# A nanobody against a SpoVT-AbrB domain-containing protein

Our target is a SpoVT-AbrB domain-containing protein from the TACK group.

Target sequence: MKLQKVHAYNYGDKPHHKYIVTLPEELVDELKWESGSELEIKKADDGIKILFVSKPVKNPEPKIIEPKISYGEFREKIQNALKYRDDGMTWTELRDQLELEQIVPNNKWVRQLEKDIGLKRLREMKGVVWRVTHV

Starting nanobody, numbered sequentially like the target: QVQLVESGGGLVQPGGRLRLSCAASGFTLGDYGVQWYRQSPGTERELVAAIFEKDGLADYGDSVKGRFTISRDNAKTTVYLEMNSLKPEDTATYYCSADNDDDEYWGRGTQVTVSS

In silico complex, binder last:
Amino acid sequence: MKLQKVHAYNYGDKPHHKYIVTLPEELVDELKWESGSELEIKKADDGIKILFVSKPVKNPEPKIIEPKISYGEFREKIQNALKYRDDGMTWTELRDQLELEQIVPNNKWVRQLEKDIGLKRLREMKGVVWRVTHV
Amino acid sequence: QVQLVESGGGLVQPGGRLRLSCAASGFTLGDYGVQWYRQSPGTERELVAAIFEKDGLADYGDSVKGRFTISRDNAKTTVYLEMNSLKPEDTATYYCSADNDDDEYWGRGTQVTVSS
Repeated sequence: MKLQKVHAYNYGDKPHHKYIVTLPEELVDELKWESGSELEIKKADDGIKILFVSKPVKNPEPKIIEPKISYGEFREKIQNALKYRDDGMTWTELRDQLELEQIVPNNKWVRQLEKDIGLKRLREMKGVVWRVTHV
Repeated sequence: QVQLVESGGGLVQPGGRLRLSCAASGFTLGDYGVQWYRQSPGTERELVAAIFEKDGLADYGDSVKGRFTISRDNAKTTVYLEMNSLKPEDTATYYCSADNDDDEYWGRGTQVTVSS
């Protein structure tokens, strides 16, 4: 591997640079370091040491409006509504018929429904239509 | 460094338009579902728009449907929220979030103020 000098930014008329080295993927995987991990660099007699400090800090998850029903209850309602409907239903039809509180379908729950009940969604003339497919 | 960064917020008059951007640094955004939330002081965040990673289908909250459009650029590095016909009720801090089965990221937010 080679040390790379890269332009980072200007401050006034003065350019500022950073230096980059690529860490071997196998070593990073063996150490179980994650992208975004905090590392510390210390000078050593023959070079530098790179030390693990902490796992990546994600922004705190903010409080969001929580659904009153669980995913399991949601799945059962969606599955029952769709299981014999070849023409499917739009999200608005499902929400209104099932009296669901979610105005916008949650991507995590959509992803899970694809796995659990074979949910498929297609844009059609009346909107995005939800179906459960029987393979 | 891994992060999501929102930009494009600002002060606009009622009926105006803004385009918010959500860009990933240190990971590939195209493999993630992306959502826009908004929050006014004293309230909880509400989900206003989402785009699903596998089919690119978008969903919107009732109060913004027809006025807001969520989209992803061709390179799949940025997600946008196009906001038209803005109302004072749309005043909020707007946050993007990106998630898949394994990871979830949040941006720090960008302020949108709709006022005369």

The structures and binding effects we discuss, however plausible, are computed rather than measured.

## CDR1 and CDR2

When V34→T is introduced into the binder's CDR1, predicted binding improves greatly. Valine only grazes target N107, whereas threonine makes a backbone hydrogen bond to it, and neighbouring binder Q35 now bonds to it too. Binder E44 gains packing on target K63 and I64, though a few contacts elsewhere loosen. Threonine is a polar counterpart of valine and may help this stretch settle against N107. We carry T34 forward as the best design so far.

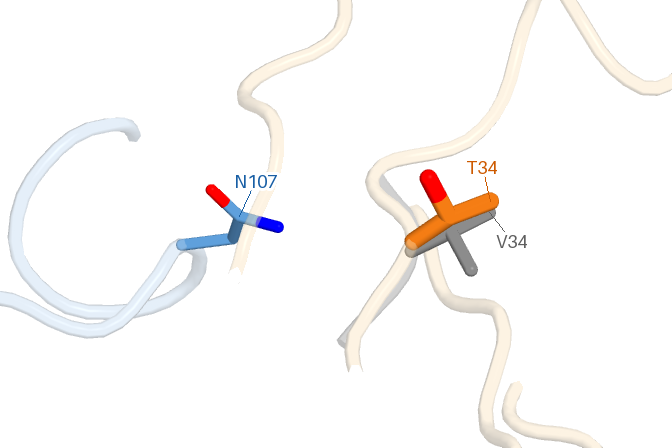
V34→T beside target N107, with the old side chain gray, the new one orange and the target blue. Here and below, any dashes link polar atoms that lie close in one sampled model; a bond that most other predictions lack is treated as absent in the text.

Next is D55→E in CDR2, and the predicted outcome is a loss of affinity. The aspartate forms a salt bridge with target R121, while the glutamate merely brushes R123. The pose shifts, and binder T34 loses its bond to target N107. The charge is unchanged, so length seems to matter.

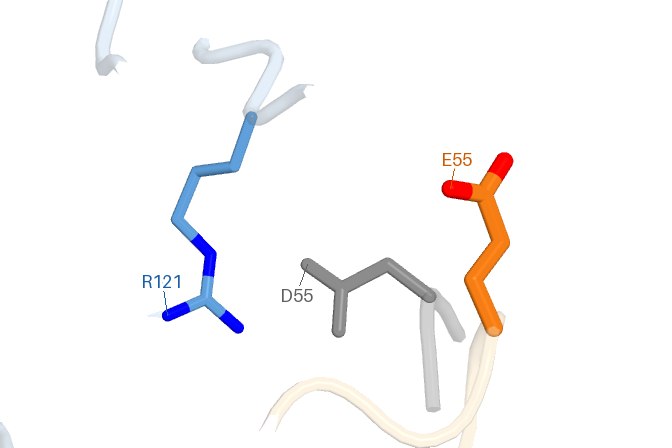
D55→E with target R121, the old binder laid onto the new pose.

Per the model, G33→S in CDR1 probably lowers affinity a great deal. Glycine sits lightly against target N107 and R111. Serine packs on N107 and hydrogen-bonds to it, but binder T34 and Q35 both lose their bonds to that residue. A new contact can apparently cost more than it brings.

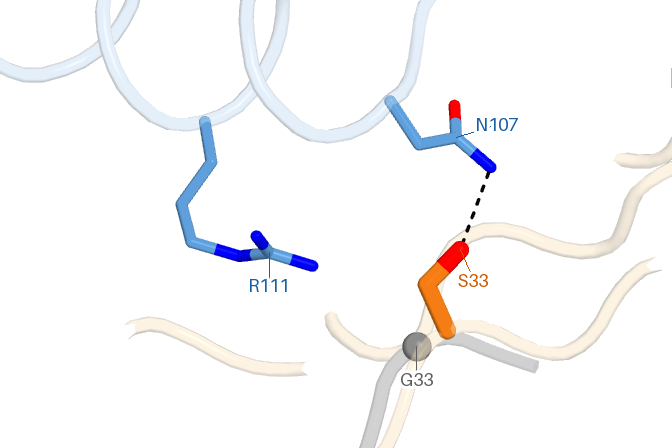
G33→S with target N107 and R111.

Were the binder to take on F52→N in CDR2, we would expect about the same binding. Phenylalanine packs on target N107, V110 and R111, all in a helix. Asparagine gives up that packing but keeps the backbone hydrogen bond to N107, suggesting that the ring is dispensable. With nothing gained, F52 stays.

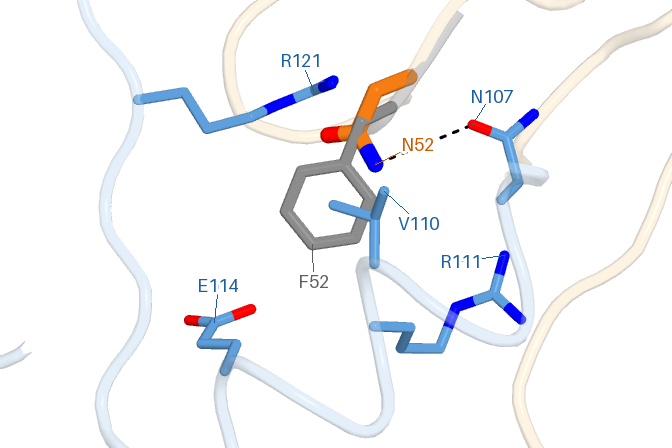
F52→N with target N107, V110, R111, E114 and R121.

## Around target R111

When we put N100→E into CDR3 of the best design so far, predicted binding declines sharply. The asparagine has only a glancing contact with target R111. An acid near an arginine sounds attractive, yet the glutamate variant has no reliable placement on the target.

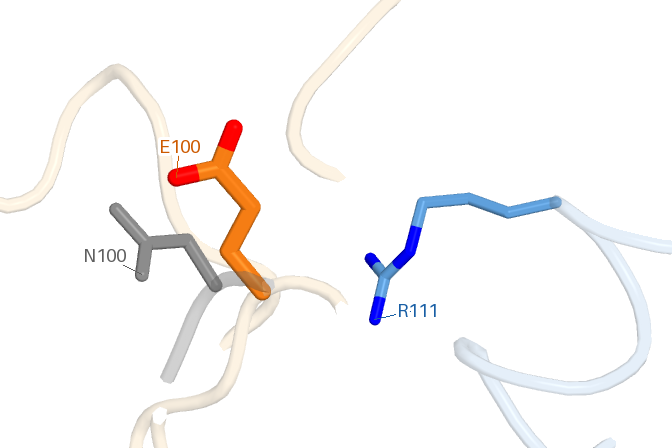
N100→E with target R111.

For D99→Y, one position earlier, the prediction is a large loss of affinity. Aspartate packs on target K108 and holds R111 through a salt bridge and a backbone hydrogen bond. With tyrosine, the model finds no convincing complex. A bulky ring may fit poorly where a short polar group serves.

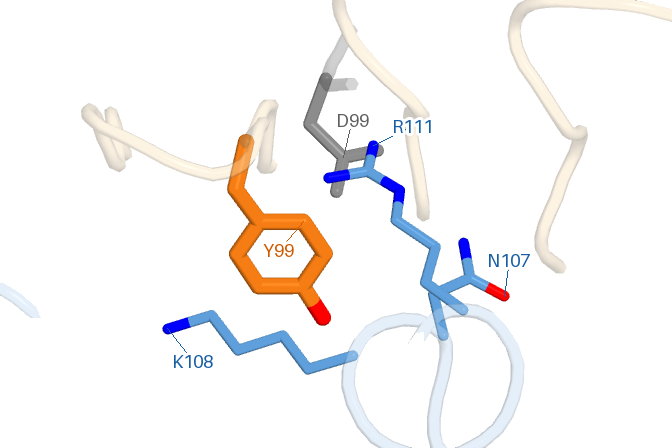
D99→Y with target N107, K108 and R111.

The model says N100→T probably weakens binding severely. Threonine is small, polar and neutral, like the asparagine lying at the edge of target R111, but it branches close to the backbone. The binder's position becomes uncertain, so we have no new contacts to interpret.

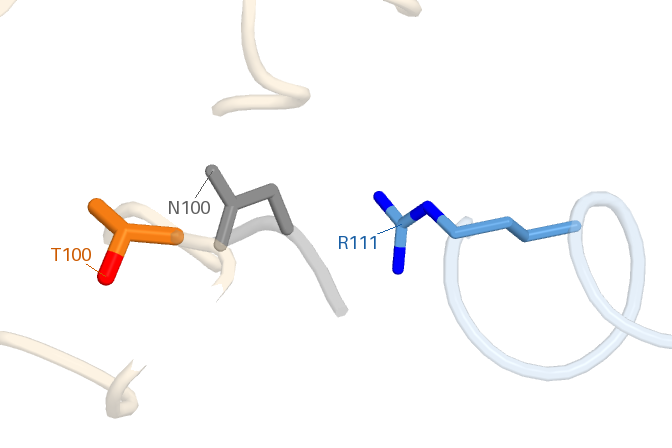
N100→T with target R111, the variant laid onto the earlier design's pose.

If the binder took on N100→K, the computed result would be far weaker binding. Again there is no dependable pose. Repulsion from target R111 cannot be the whole story, since acidic and neutral replacements fare badly too. Perhaps asparagine supports the shape of CDR3; its faint contact doesn't explain these results.

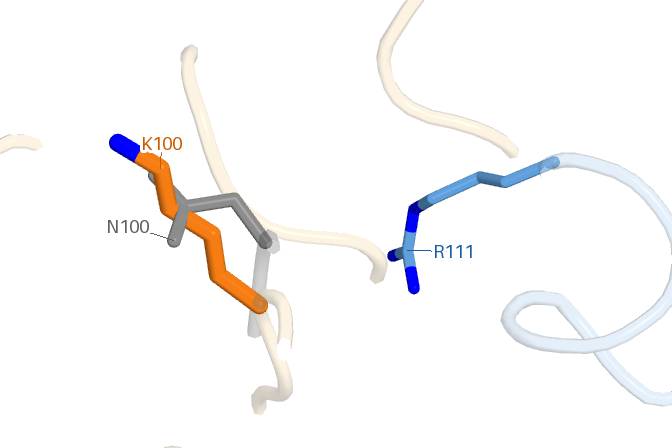
N100→K with target R111.

With D99→N introduced, predicted binding holds steady. Asparagine keeps the packing on target K108 and the backbone hydrogen bond to R111, and it replaces the salt bridge with an ordinary hydrogen bond. Size and hydrogen bonding therefore appear to matter more here than charge. We keep D99.

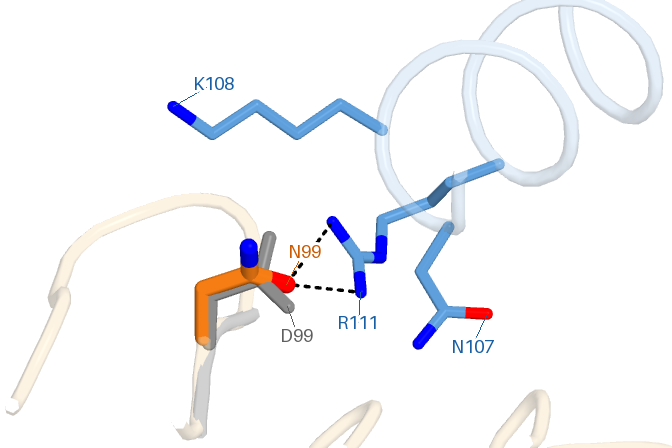
D99→N with target N107, K108 and R111.

Now take E53→D in CDR2, where the predicted outcome is a steep drop in affinity. Glutamate forms a salt bridge with target R111, and with aspartate the binder cannot be placed with confidence. The shorter acid may simply fail to reach. As at binder position 55, the two acids are not interchangeable.

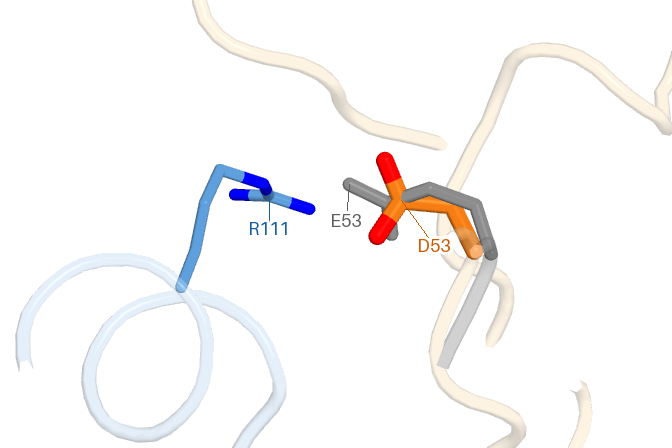
E53→D with target R111, the variant laid onto the earlier design's pose.

## The face of the N107 helix

According to the model, G33→V probably reduces affinity drastically. Where glycine skims target N107 and R111, valine leaves no trustworthy pose. Together with the serine result, this suggests that there is little room for a side chain, or that CDR1 needs glycine's backbone freedom.

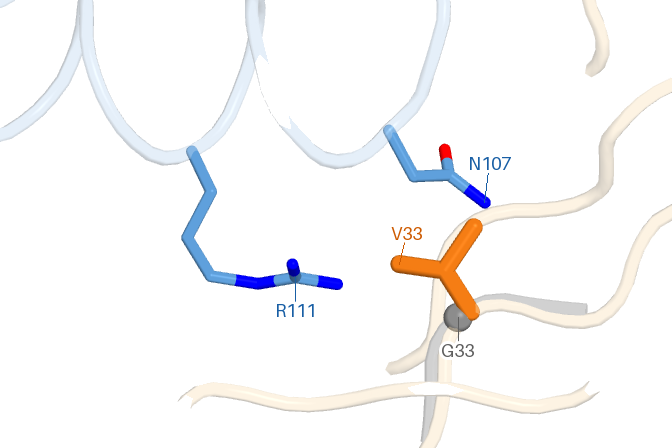
G33→V with target N107 and R111, the variant laid onto the earlier design's pose.

Were we to make F52→A, the modelled result would be a loss of binding. Alanine is only marginally in contact with target N107 and R121, and both the helix packing and the backbone hydrogen bond disappear. Binder K54 also stops packing on target E114, while binder D55 ends up near that like charge. Since asparagine is tolerated without the packing, the lost bond or these neighbouring changes may be responsible.

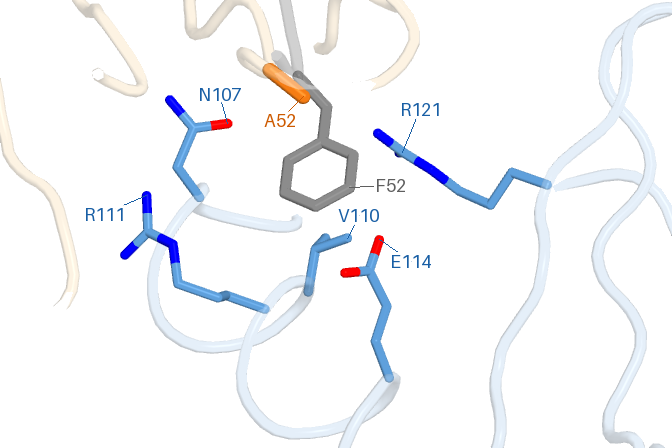
F52→A with target N107, V110, R111, E114 and R121.

When I51→G goes into CDR2, predicted binding falls a long way. Both residues make a backbone hydrogen bond to target N107, but with glycine the pose shifts, and binder T34 and Q35 let go of N107. The isoleucine side chain probably braces the binder from within, holding those groups in position.

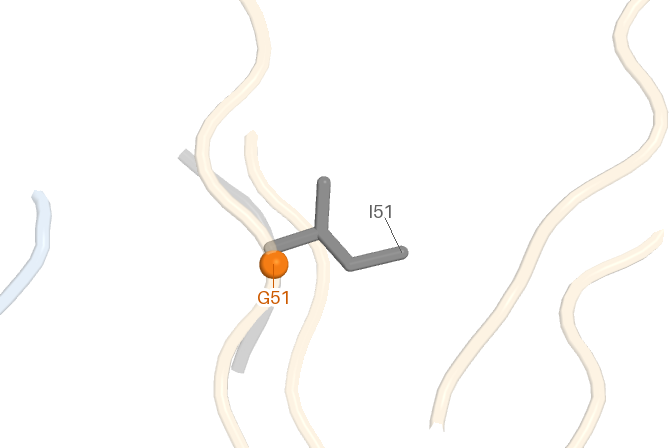
I51→G, with the old binder laid onto the new pose and no target residue close enough to draw.

For F52→H, the predicted outcome is a gain of affinity. Like phenylalanine, histidine packs on target V110 and R111. It also packs on E114 and hydrogen-bonds to both N107 and E114. There is a price: binder K54 loses its salt bridge to E114, and binder D55 sits close to that acid. Still, a ring with polar nitrogens seems to suit this mostly polar helix face. H52 joins T34 in the best design so far.

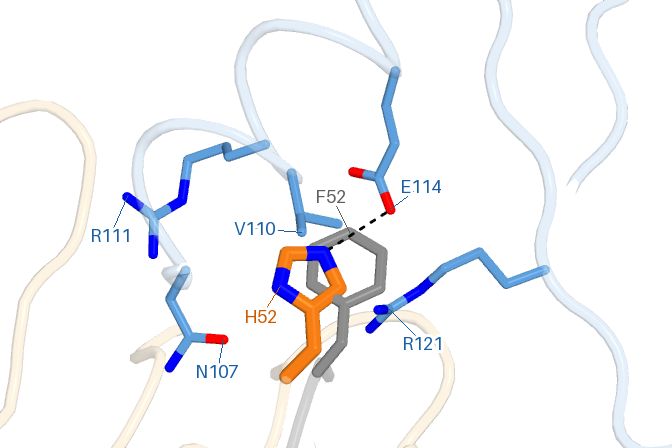
F52→H with target N107, V110, R111, E114 and R121.

## The R121 strand and the basic side of the helix

In the model, L57→W in CDR2 probably leaves affinity much as it is. Leucine packs on target R121 and V128. Tryptophan keeps that packing, extends it to R123 and hydrogen-bonds to the backbone of R121. The contacts don't tell us why this brings no clear benefit, and L57 stays.

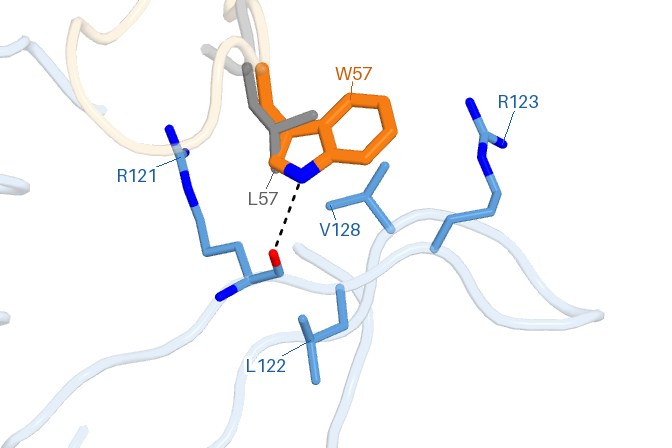
L57→W with target R121, L122, R123 and V128.

Should the binder take on D99→L, we would expect much poorer binding. Leucine packs on target N107 and K108 but loses aspartate's salt bridge and backbone hydrogen bond to R111. Binder D101 picks up a salt bridge to R111, apparently without making up the difference. Alongside tyrosine and asparagine, this points to a need for a small polar side chain.

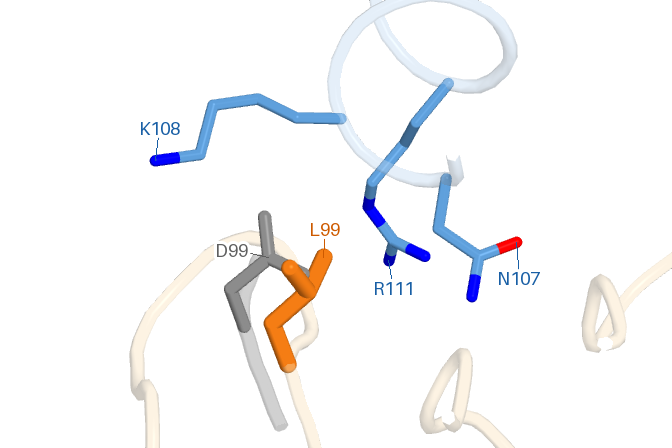
D99→L with target N107, K108 and R111.

## The whole interface

The best design overall carries V34→T/F52→H. It is predicted to bind far better than the starting nanobody, and its modelled interface is confident.

Final sequence: QVQLVESGGGLVQPGGRLRLSCAASGFTLGDYGTQWYRQSPGTERELVAAIHEKDGLADYGDSVKGRFTISRDNAKTTVYLEMNSLKPEDTATYYCSADNDDDEYWGRGTQVTVSS

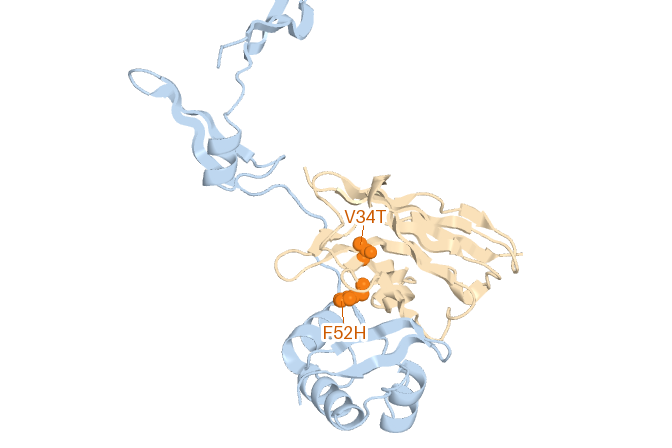
The final complex, with the target pale blue, the binder pale orange and the side chains that differ from the start as orange spheres.

So what does this target want? The predictions favor a polar grip on its helix. Target N107 takes hydrogen bonds from binder T34, Q35, I51 and H52, with the histidine also reaching target E114. Target R111 is best met by a long acid at binder position 53 and a short polar residue, aspartate or asparagine, at 99. On the target's strands, R121 pairs with binder D55 and D59, and either leucine or tryptophan at binder position 57 covers R121 and V128.

Other modelled contacts are untested by mutation. Binder D62, D101 and E104 form salt bridges with target R95, K115 and K108, respectively, and framework residues Y37, E44, R45 and W106 hold the target loop from P62 to I65.

In the binder, the predictions argue against adding a side chain at G33, stripping one from I51, cutting position 52 down to alanine, replacing N100, changing the acid's length at 53 or 55, or putting a bulky or greasy residue at 99. Above all, they favor mutations that preserve the hydrogen bonds around target N107 and the grip on R111.